Binding the edge of a β-sheet with a minibinder

An exposed β-strand offers backbone hydrogen bonds that almost any other strand could satisfy. The chemical problem is to make that pairing specific by also fitting the aromatic and charged side chains around it. Here the strand belongs to a putative restriction endonuclease domain-containing protein from Gammaproteobacteria, and its partner is a 70-residue minibinder. All structures and binding effects below, however plausible, are computed rather than measured.

Target sequence: METKNQALLRACTLDDYLAQERVAEIRHEYLDGMVYDMAGETLEHSTICAKVSGELYAQLKGKPCRTLSPNMKILSGVYSPGQSKGLFSYPDVAVVCEEPKFHDERRDVLLNPILIVEVLSPGTELFDRDEKFLRYRTCLDSLQNYVLISTATPMVELFQRQPRGFWLYSDAVGMDATISLPAIDCELALADIYGRVSFPVDN

Starting binder: RDRQTGFLILKDGVLKIHIDIIHPDGSVDKETLIFDNPEVELSYDPEKDELIVRVYVNGEETPNIFSKLN

In silico complex, binder last:
Amino acid sequence: METKNQALLRACTLDDYLAQERVAEIRHEYLDGMVYDMAGETLEHSTICAKVSGELYAQLKGKPCRTLSPNMKILSGVYSPGQSKGLFSYPDVAVVCEEPKFHDERRDVLLNPILIVEVLSPGTELFDRDEKFLRYRTCLDSLQNYVLISTATPMVELFQRQPRGFWLYSDAVGMDATISLPAIDCELALADIYGRVSFPVDN
Amino acid sequence: RDRQTGFLILKDGVLKIHIDIIHPDGSVDKETLIFDNPEVELSYDPEKDELIVRVYVNGEETPNIFSKLN
Repeated sequence: METKNQALLRACTLDDYLAQERVAEIRHEYLDGMVYDMAGETLEHSTICAKVSGELYAQLKGKPCRTLSPNMKILSGVYSPGQSKGLFSYPDVAVVCEEPKFHDERRDVLLNPILIVEVLSPGTELFDRDEKFLRYRTCLDSLQNYVLISTATPMVELFQRQPRGFWLYSDAVGMDATISLPAIDCELALADIYGRVSFPVDN
Repeated sequence: RDRQTGFLILKDGVLKIHIDIIHPDGSVDKETLIFDNPEVELSYDPEKDELIVRVYVNGEETPNIFSKLN
């Protein structure tokens, strides 16, 4: 979260957030009673997100899984009216396989993604690595792969769920590397997802 | 009963094990274990539903942190 807009009023409940978010003009994420504006997107971030989505869409054809846009809300936590504990997020890419489960009949809050991708930015990287991942691995029993994609260098990191709530880390570094996403039987070539992406120059 | 979660990173000859202990009241204690040049064995015991991580430093096994439930 690059820009934070602290609640102008009291901290809100999960119910308050969802009711307001469903009619909001811009998207907000939510953590434990606090609502956060979502940062604007750079060309590089947008390009990587689009390329990852396109690669996964192509490889998932004919499989019972689908790639979801960043407008799908994901709830990490147990929804209880009047409670504030929980995370509502909009991952850069999410994948769900049959049978998708939703908070309610509007089908705009997904409960069971199998894979989440976050494309890192300087303002959000610490949260994506720490608290967000903690909520994902403790609340999303369906989640098998958590993917972090750097915008600073050609690097993709993968956390793979193991028994008993633990996860194994691996990475792929450099434009000629590939990384497998075993939960969905897909593969990402860094040359494909970083094509035409410029990286910051270290002078 | 406490819950445990976390992740393991093996990189550049260093193993880091990040452990979160989630208490029933929702509070979280965090621990990081760091081993230089370890030899690591991972296995799963289906009878106990346990991830077994055996870490050896200089040929000596350290305690298995994932199989200890009391």

In the starting model, the binder's first strand pairs through Gly6 and Leu8 with the backbone of target Gly165, Trp167 and Tyr169. Binder Phe7 lies between that target strand and a neighboring helix. Each mutant is made from, and compared with, the best design so far, called the reference.

The first mutant combines Leu51→Phe and Pro63→Ile. Binder Leu51, on strand 5, only grazes target Gln162, Pro163, Arg164 and Phe166, while Pro63, on strand 6, has no lasting contact. Scoring the pair suggests better binding to the target, and this mutant becomes the reference. Phe51 rests against the residues that leucine grazed, and Ile63 stays off the target. Target Arg164 also gains contact with binder Tyr44 and a salt bridge to binder Asp49. The broad ring probably fits this turn of the target better, though the effects of the two changes cannot be separated.

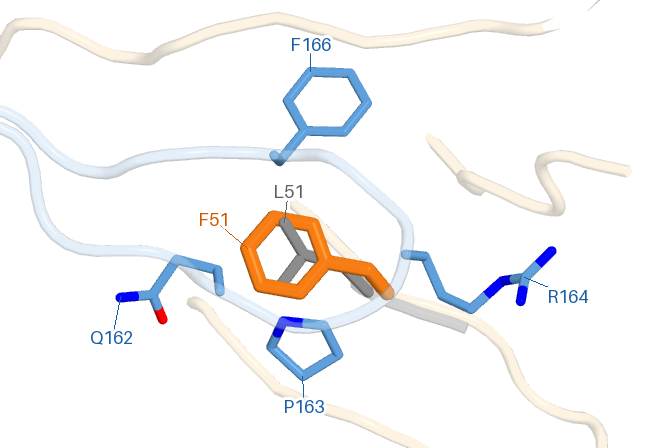
Binder Leu51→Phe, with the old side chain gray, the new one orange, and target Gln162, Pro163, Arg164 and Phe166 blue. Here and below, any dashes link polar atoms that lie close in one sampled model; a bond that most other predictions lack is treated as absent in the text.

Asn64→Phe alters a strand 6 residue with no persistent target contact. Predicted binding by this mutant surpasses that of the reference, so the change is kept. Phe64 does not engage the target either, and binder Tyr44 loses its contact with target Arg164. The contacts do not explain the gain; an effect on the binder's own fold is possible.

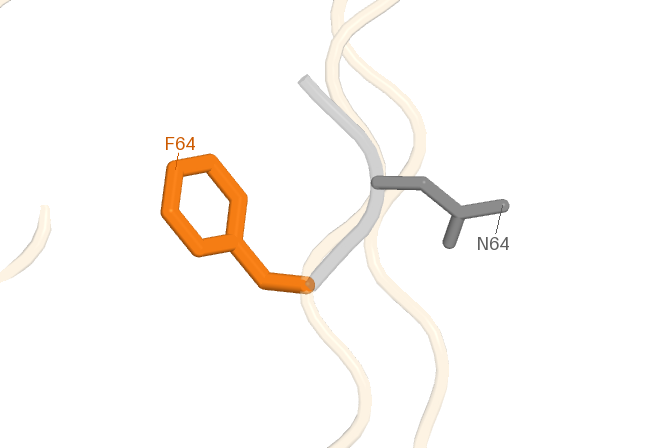
Binder Asn64→Phe, with the old binder laid onto the new pose and no target residue close enough to draw.

His18→Tyr and Lys30→Leu come together. Binder His18, on strand 2, brushes target Phe166, and binder Lys30, on strand 3, forms a salt bridge with target Asp130. Compared with the reference, the pair produces much looser predicted binding and is discarded. Tyr18 remains as marginal as histidine, while Leu30 loses the salt bridge. Binder Thr5 also loses its hydrogen bonds to target Arg137 and Gly165. Removing the charge pair is a likely cause, but the tyrosine may contribute.

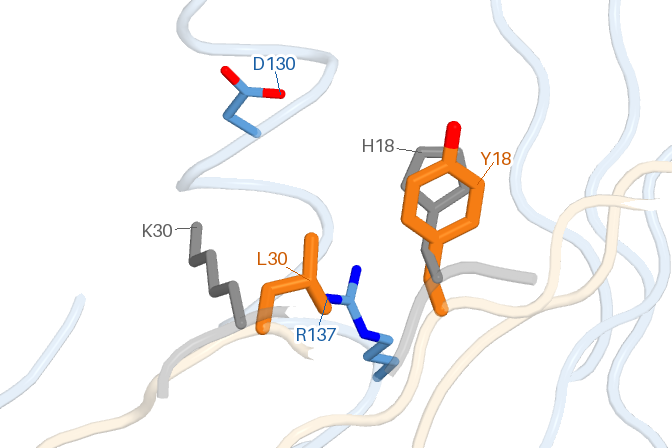
Binder Lys30→Leu and His18→Tyr, shown with target Asp130 and Arg137.

Phe51→Ser puts a small polar group in place of the ring lying against target Gln162, Pro163, Arg164 and Phe166. Scoring suggests far poorer binding, and Phe51 stays. Serine hydrogen-bonds to the backbone of Pro163 and still meets Arg164 and Phe166, but no longer Gln162. Binder Leu8 and Val53 gain contacts, while binder Thr5 loses its hydrogen bond to target Arg137. The new interactions apparently cannot replace the ring's broad nonpolar surface.

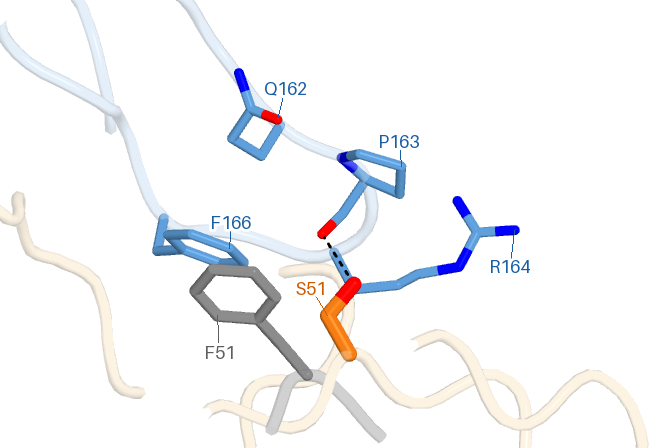
Binder Phe51→Ser beside target Gln162, Pro163, Arg164 and Phe166.

Phe51→Met replaces the same ring, this time alongside Ser67→Tyr, at a binder loop position that skims target Arg164. Modelled binding trails that of the reference by a wide margin, and neither change is kept. Met51 reaches target Arg164 and Phe166 but not Gln162 or Pro163, and Tyr67 still only skims Arg164. A flexible chain may cover the turn less well than a flat ring, although methionine is not tested alone.

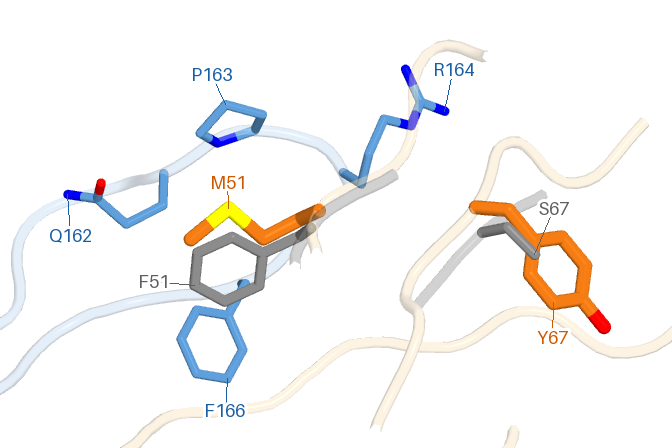
Binder Phe51→Met and Ser67→Tyr, with target Gln162, Pro163, Arg164 and Phe166.

The next mutant carries Gly6→Ala and Asp49→Leu. Binder Gly6 pairs with the backbone of target Gly165 and Trp167, and binder Asp49, on strand 5, lies against target Arg164 in a salt bridge. Relative to the reference, these changes produce much looser computed binding and are dropped. Ala6 preserves the pairing and adds contact with target Phe166, but Leu49 hardly reaches Arg164. The lost salt bridge is a plausible reason, and a methyl group might also crowd the paired strands.

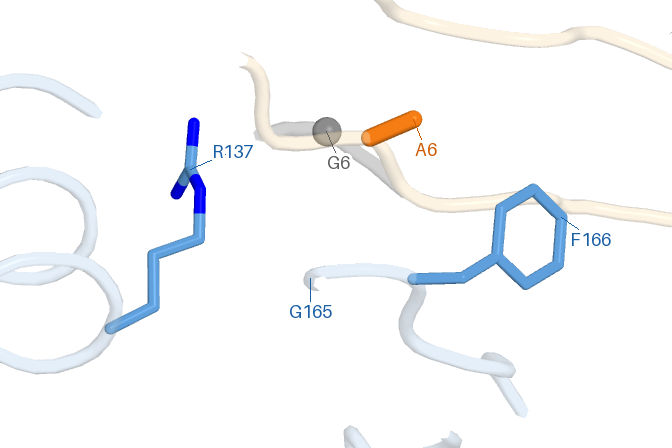
Binder Gly6→Ala among target Arg137, Gly165 and Phe166.

Glu50→Asn removes the charge from a strand 5 residue that has only glancing contact with target Arg164. Scoring suggests essentially unchanged binding, so the reference stands. Asn50 makes the same faint contact. Although its neighbors in the sequence grip the target, this side chain seems to contribute little.

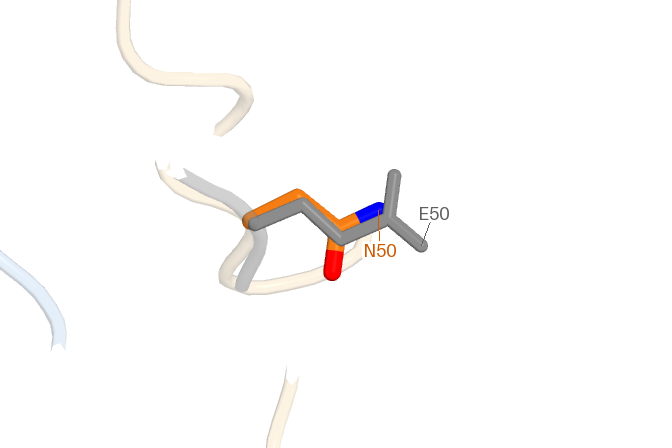
Binder Glu50→Asn, with no target residue near enough to show.

Ile9→Tyr enlarges a first-strand residue that leans on target Tyr169. Predicted binding falls far behind that of the reference, and isoleucine is retained. Tyr9 still meets Tyr169, but binder Phe7 loses target Phe133 and binder Asp20 loses target Leu134. Both losses lie on the target helix, suggesting that the larger side chain shifts how the binder sits.

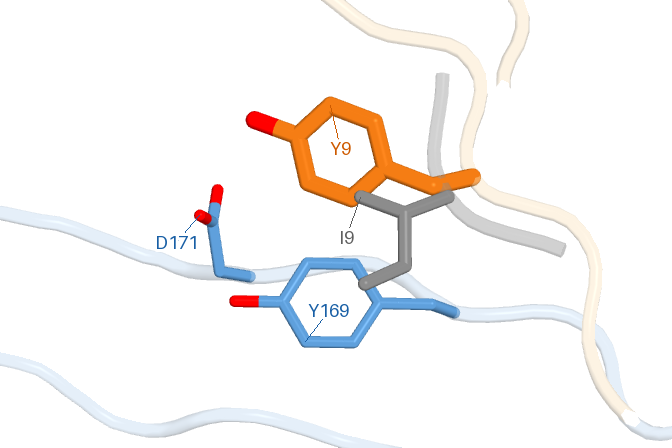
Binder Ile9→Tyr next to target Tyr169 and Asp171.

Phe51→Tyr adds a hydroxyl to the ring that covers target Gln162, Pro163, Arg164 and Phe166. Set against the reference, this change produces far looser modelled binding and is rejected. Tyr51 has no stable contact with the target at all. The hydroxyl may not fit, or may be costly to bury without a partner; an aromatic ring alone does not appear sufficient.

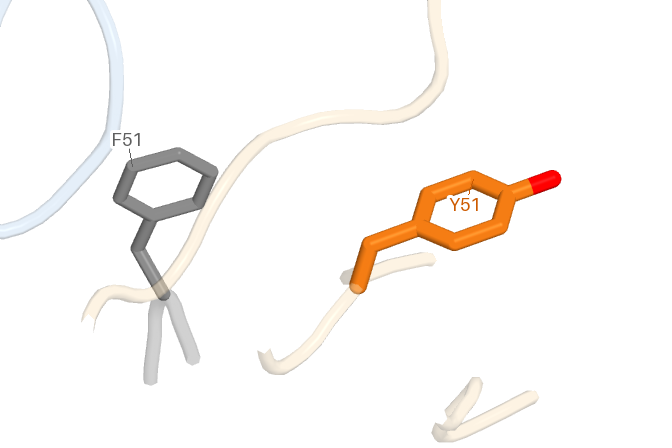
Binder Phe51→Tyr, with the old binder overlaid on the new pose and no target residue within drawing range.

Phe66→Met changes a strand 6 residue whose ring sits against target Phe166. Scoring suggests poorer binding, and the reference keeps Phe66. Methionine touches the same target residue, so no missing contact accounts for the result. Perhaps two rigid rings fit together better than a ring and a flexible thioether.

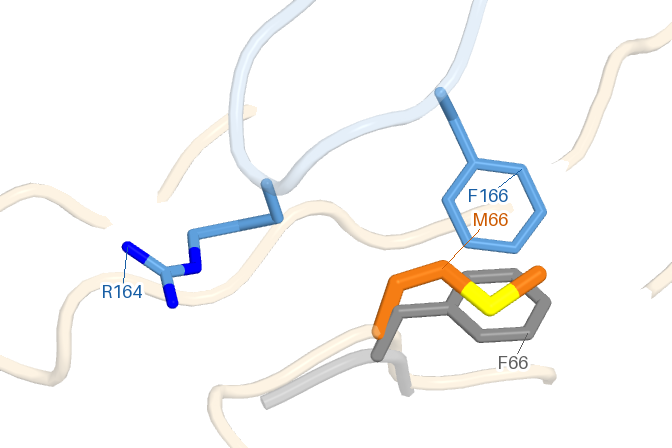
Binder Phe66→Met near target Arg164 and Phe166.

Glu50→Pro returns to the residue that brushes target Arg164. Computed binding by this mutant trails that of the reference, and it is set aside. Pro50 is out of steady contact, and binder Asp49 trades its close fit against Arg164 for a backbone hydrogen bond. Proline restricts the backbone and lacks an amide hydrogen, so it probably distorts the strand that positions Asp49 and Phe51.

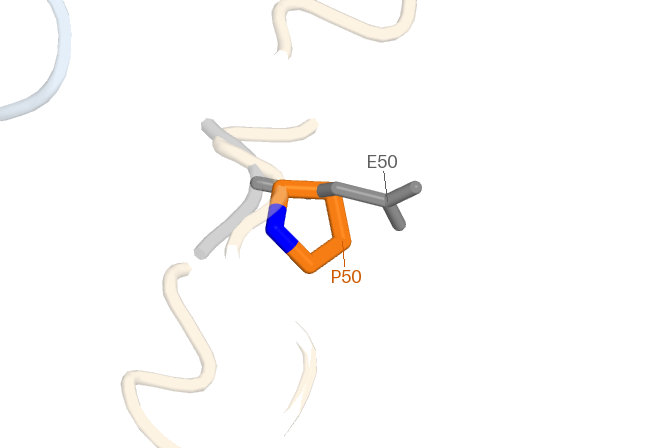
Binder Glu50→Pro, with no target residue close enough to appear.

Glu50→Trp places a large aromatic group at that same position on the fringe of target Arg164. Compared with the reference, it produces roughly equivalent predicted binding and is not adopted. Trp50 finds no lasting target contact. Its bulk presumably points away from the interface, where it makes little difference.

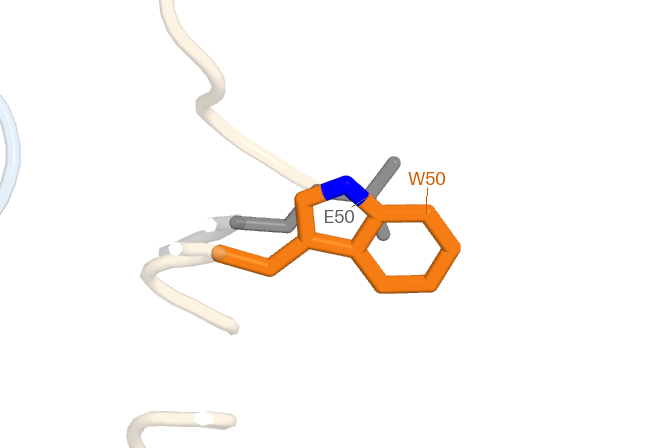
Binder Glu50→Trp, with no target residue near enough to draw.

Arg3→Lys alters a first-strand residue that lies against target Thr138 and hydrogen-bonds to its backbone. Scoring suggests about the same binding, and Arg3 remains. Lysine loses the hydrogen bond and only grazes Thr138. That bond may be worth little, as is common where water can take a partner's place.

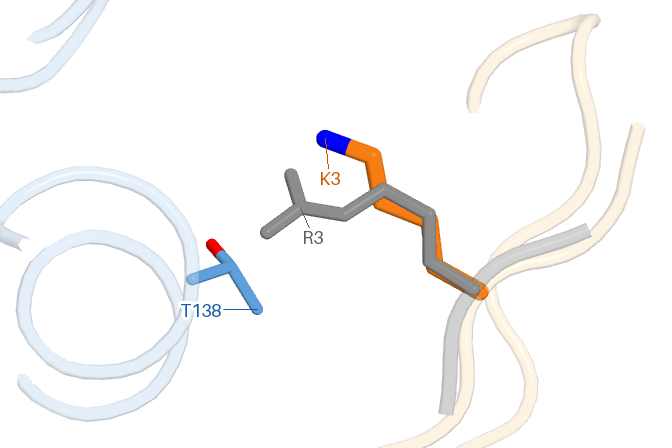
Binder Arg3→Lys beside target Thr138.

Lys68→Glu reverses the charge of a binder loop residue in light contact with target Arg164. Predicted binding surpasses that of the reference, and this mutant takes its place. Glu68 still only skims Arg164, with no salt bridge. Charges act over a distance, so exchanging repulsion for attraction near the arginine could explain the gain.

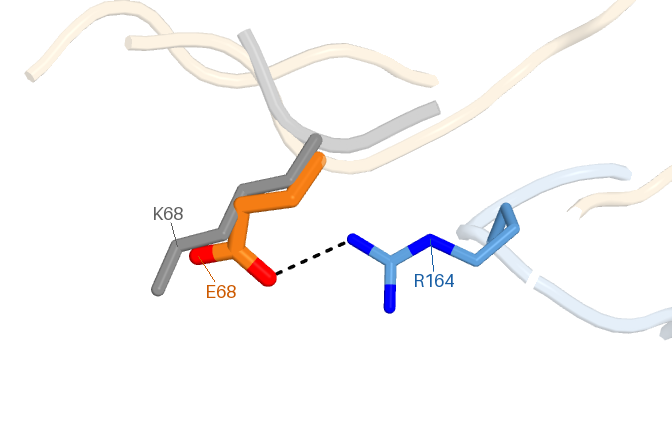
Binder Lys68→Glu near target Arg164.

Ile9→Val trims a carbon from the side chain resting on target Tyr169. Against the new reference, it produces about equivalent modelled binding, so Ile9 stays. Valine maintains the contact with Tyr169. Both residues are compact, β-branched and suited to strands, which may be why valine is tolerated where tyrosine is not.

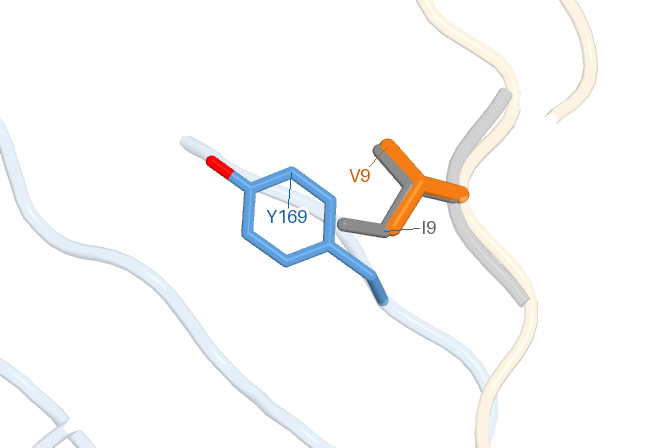
Binder Ile9→Val against target Tyr169.

The best design overall carries Leu51→Phe, Pro63→Ile, Asn64→Phe and Lys68→Glu. It is predicted to bind far better than the starting binder, and its interface is modelled with confidence.

Final binder: RDRQTGFLILKDGVLKIHIDIIHPDGSVDKETLIFDNPEVELSYDPEKDEFIVRVYVNGEETIFIFSELN

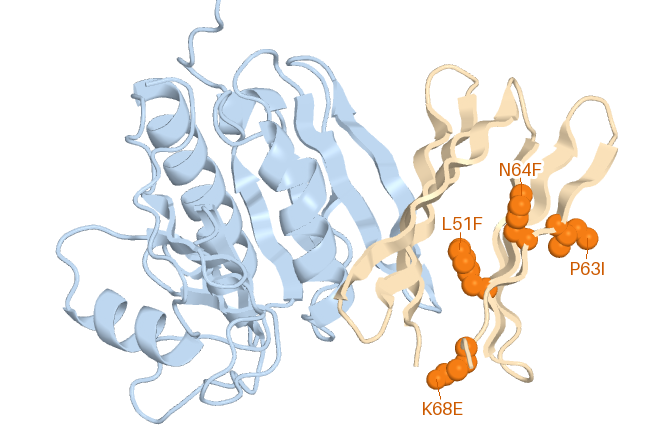
The final complex, with the target pale blue, the binder pale orange and the side chains that differ from the start as orange spheres.

For this target, the predictions favor a binder that extends the sheet through Gly6 and Leu8 and seats Phe7 among target Phe133, Arg137, Phe159 and Trp167, though positions 7 and 8 are not themselves varied. They favor isoleucine or valine at binder position 9, phenylalanine at 51 to cover the turn from target Gln162 to Phe166, and phenylalanine at 66 against target Phe166.

Around this core, the favored design matches charges: binder Lys11 with target Asp171, Asp20 with Arg137, Lys30 with Asp130, and Asp49 with Arg164, with binder Glu68 nearby. Binder Phe64 is favored without steady target contact, position 3 accepts lysine, and position 50 accepts quite different side chains. The predictions argue against proline at 50, tyrosine at 9, serine or tyrosine at 51, and methionine at 66. They also caution against methionine at 51 and against replacing Lys30 or Asp49 with leucine, although that evidence comes only from paired changes.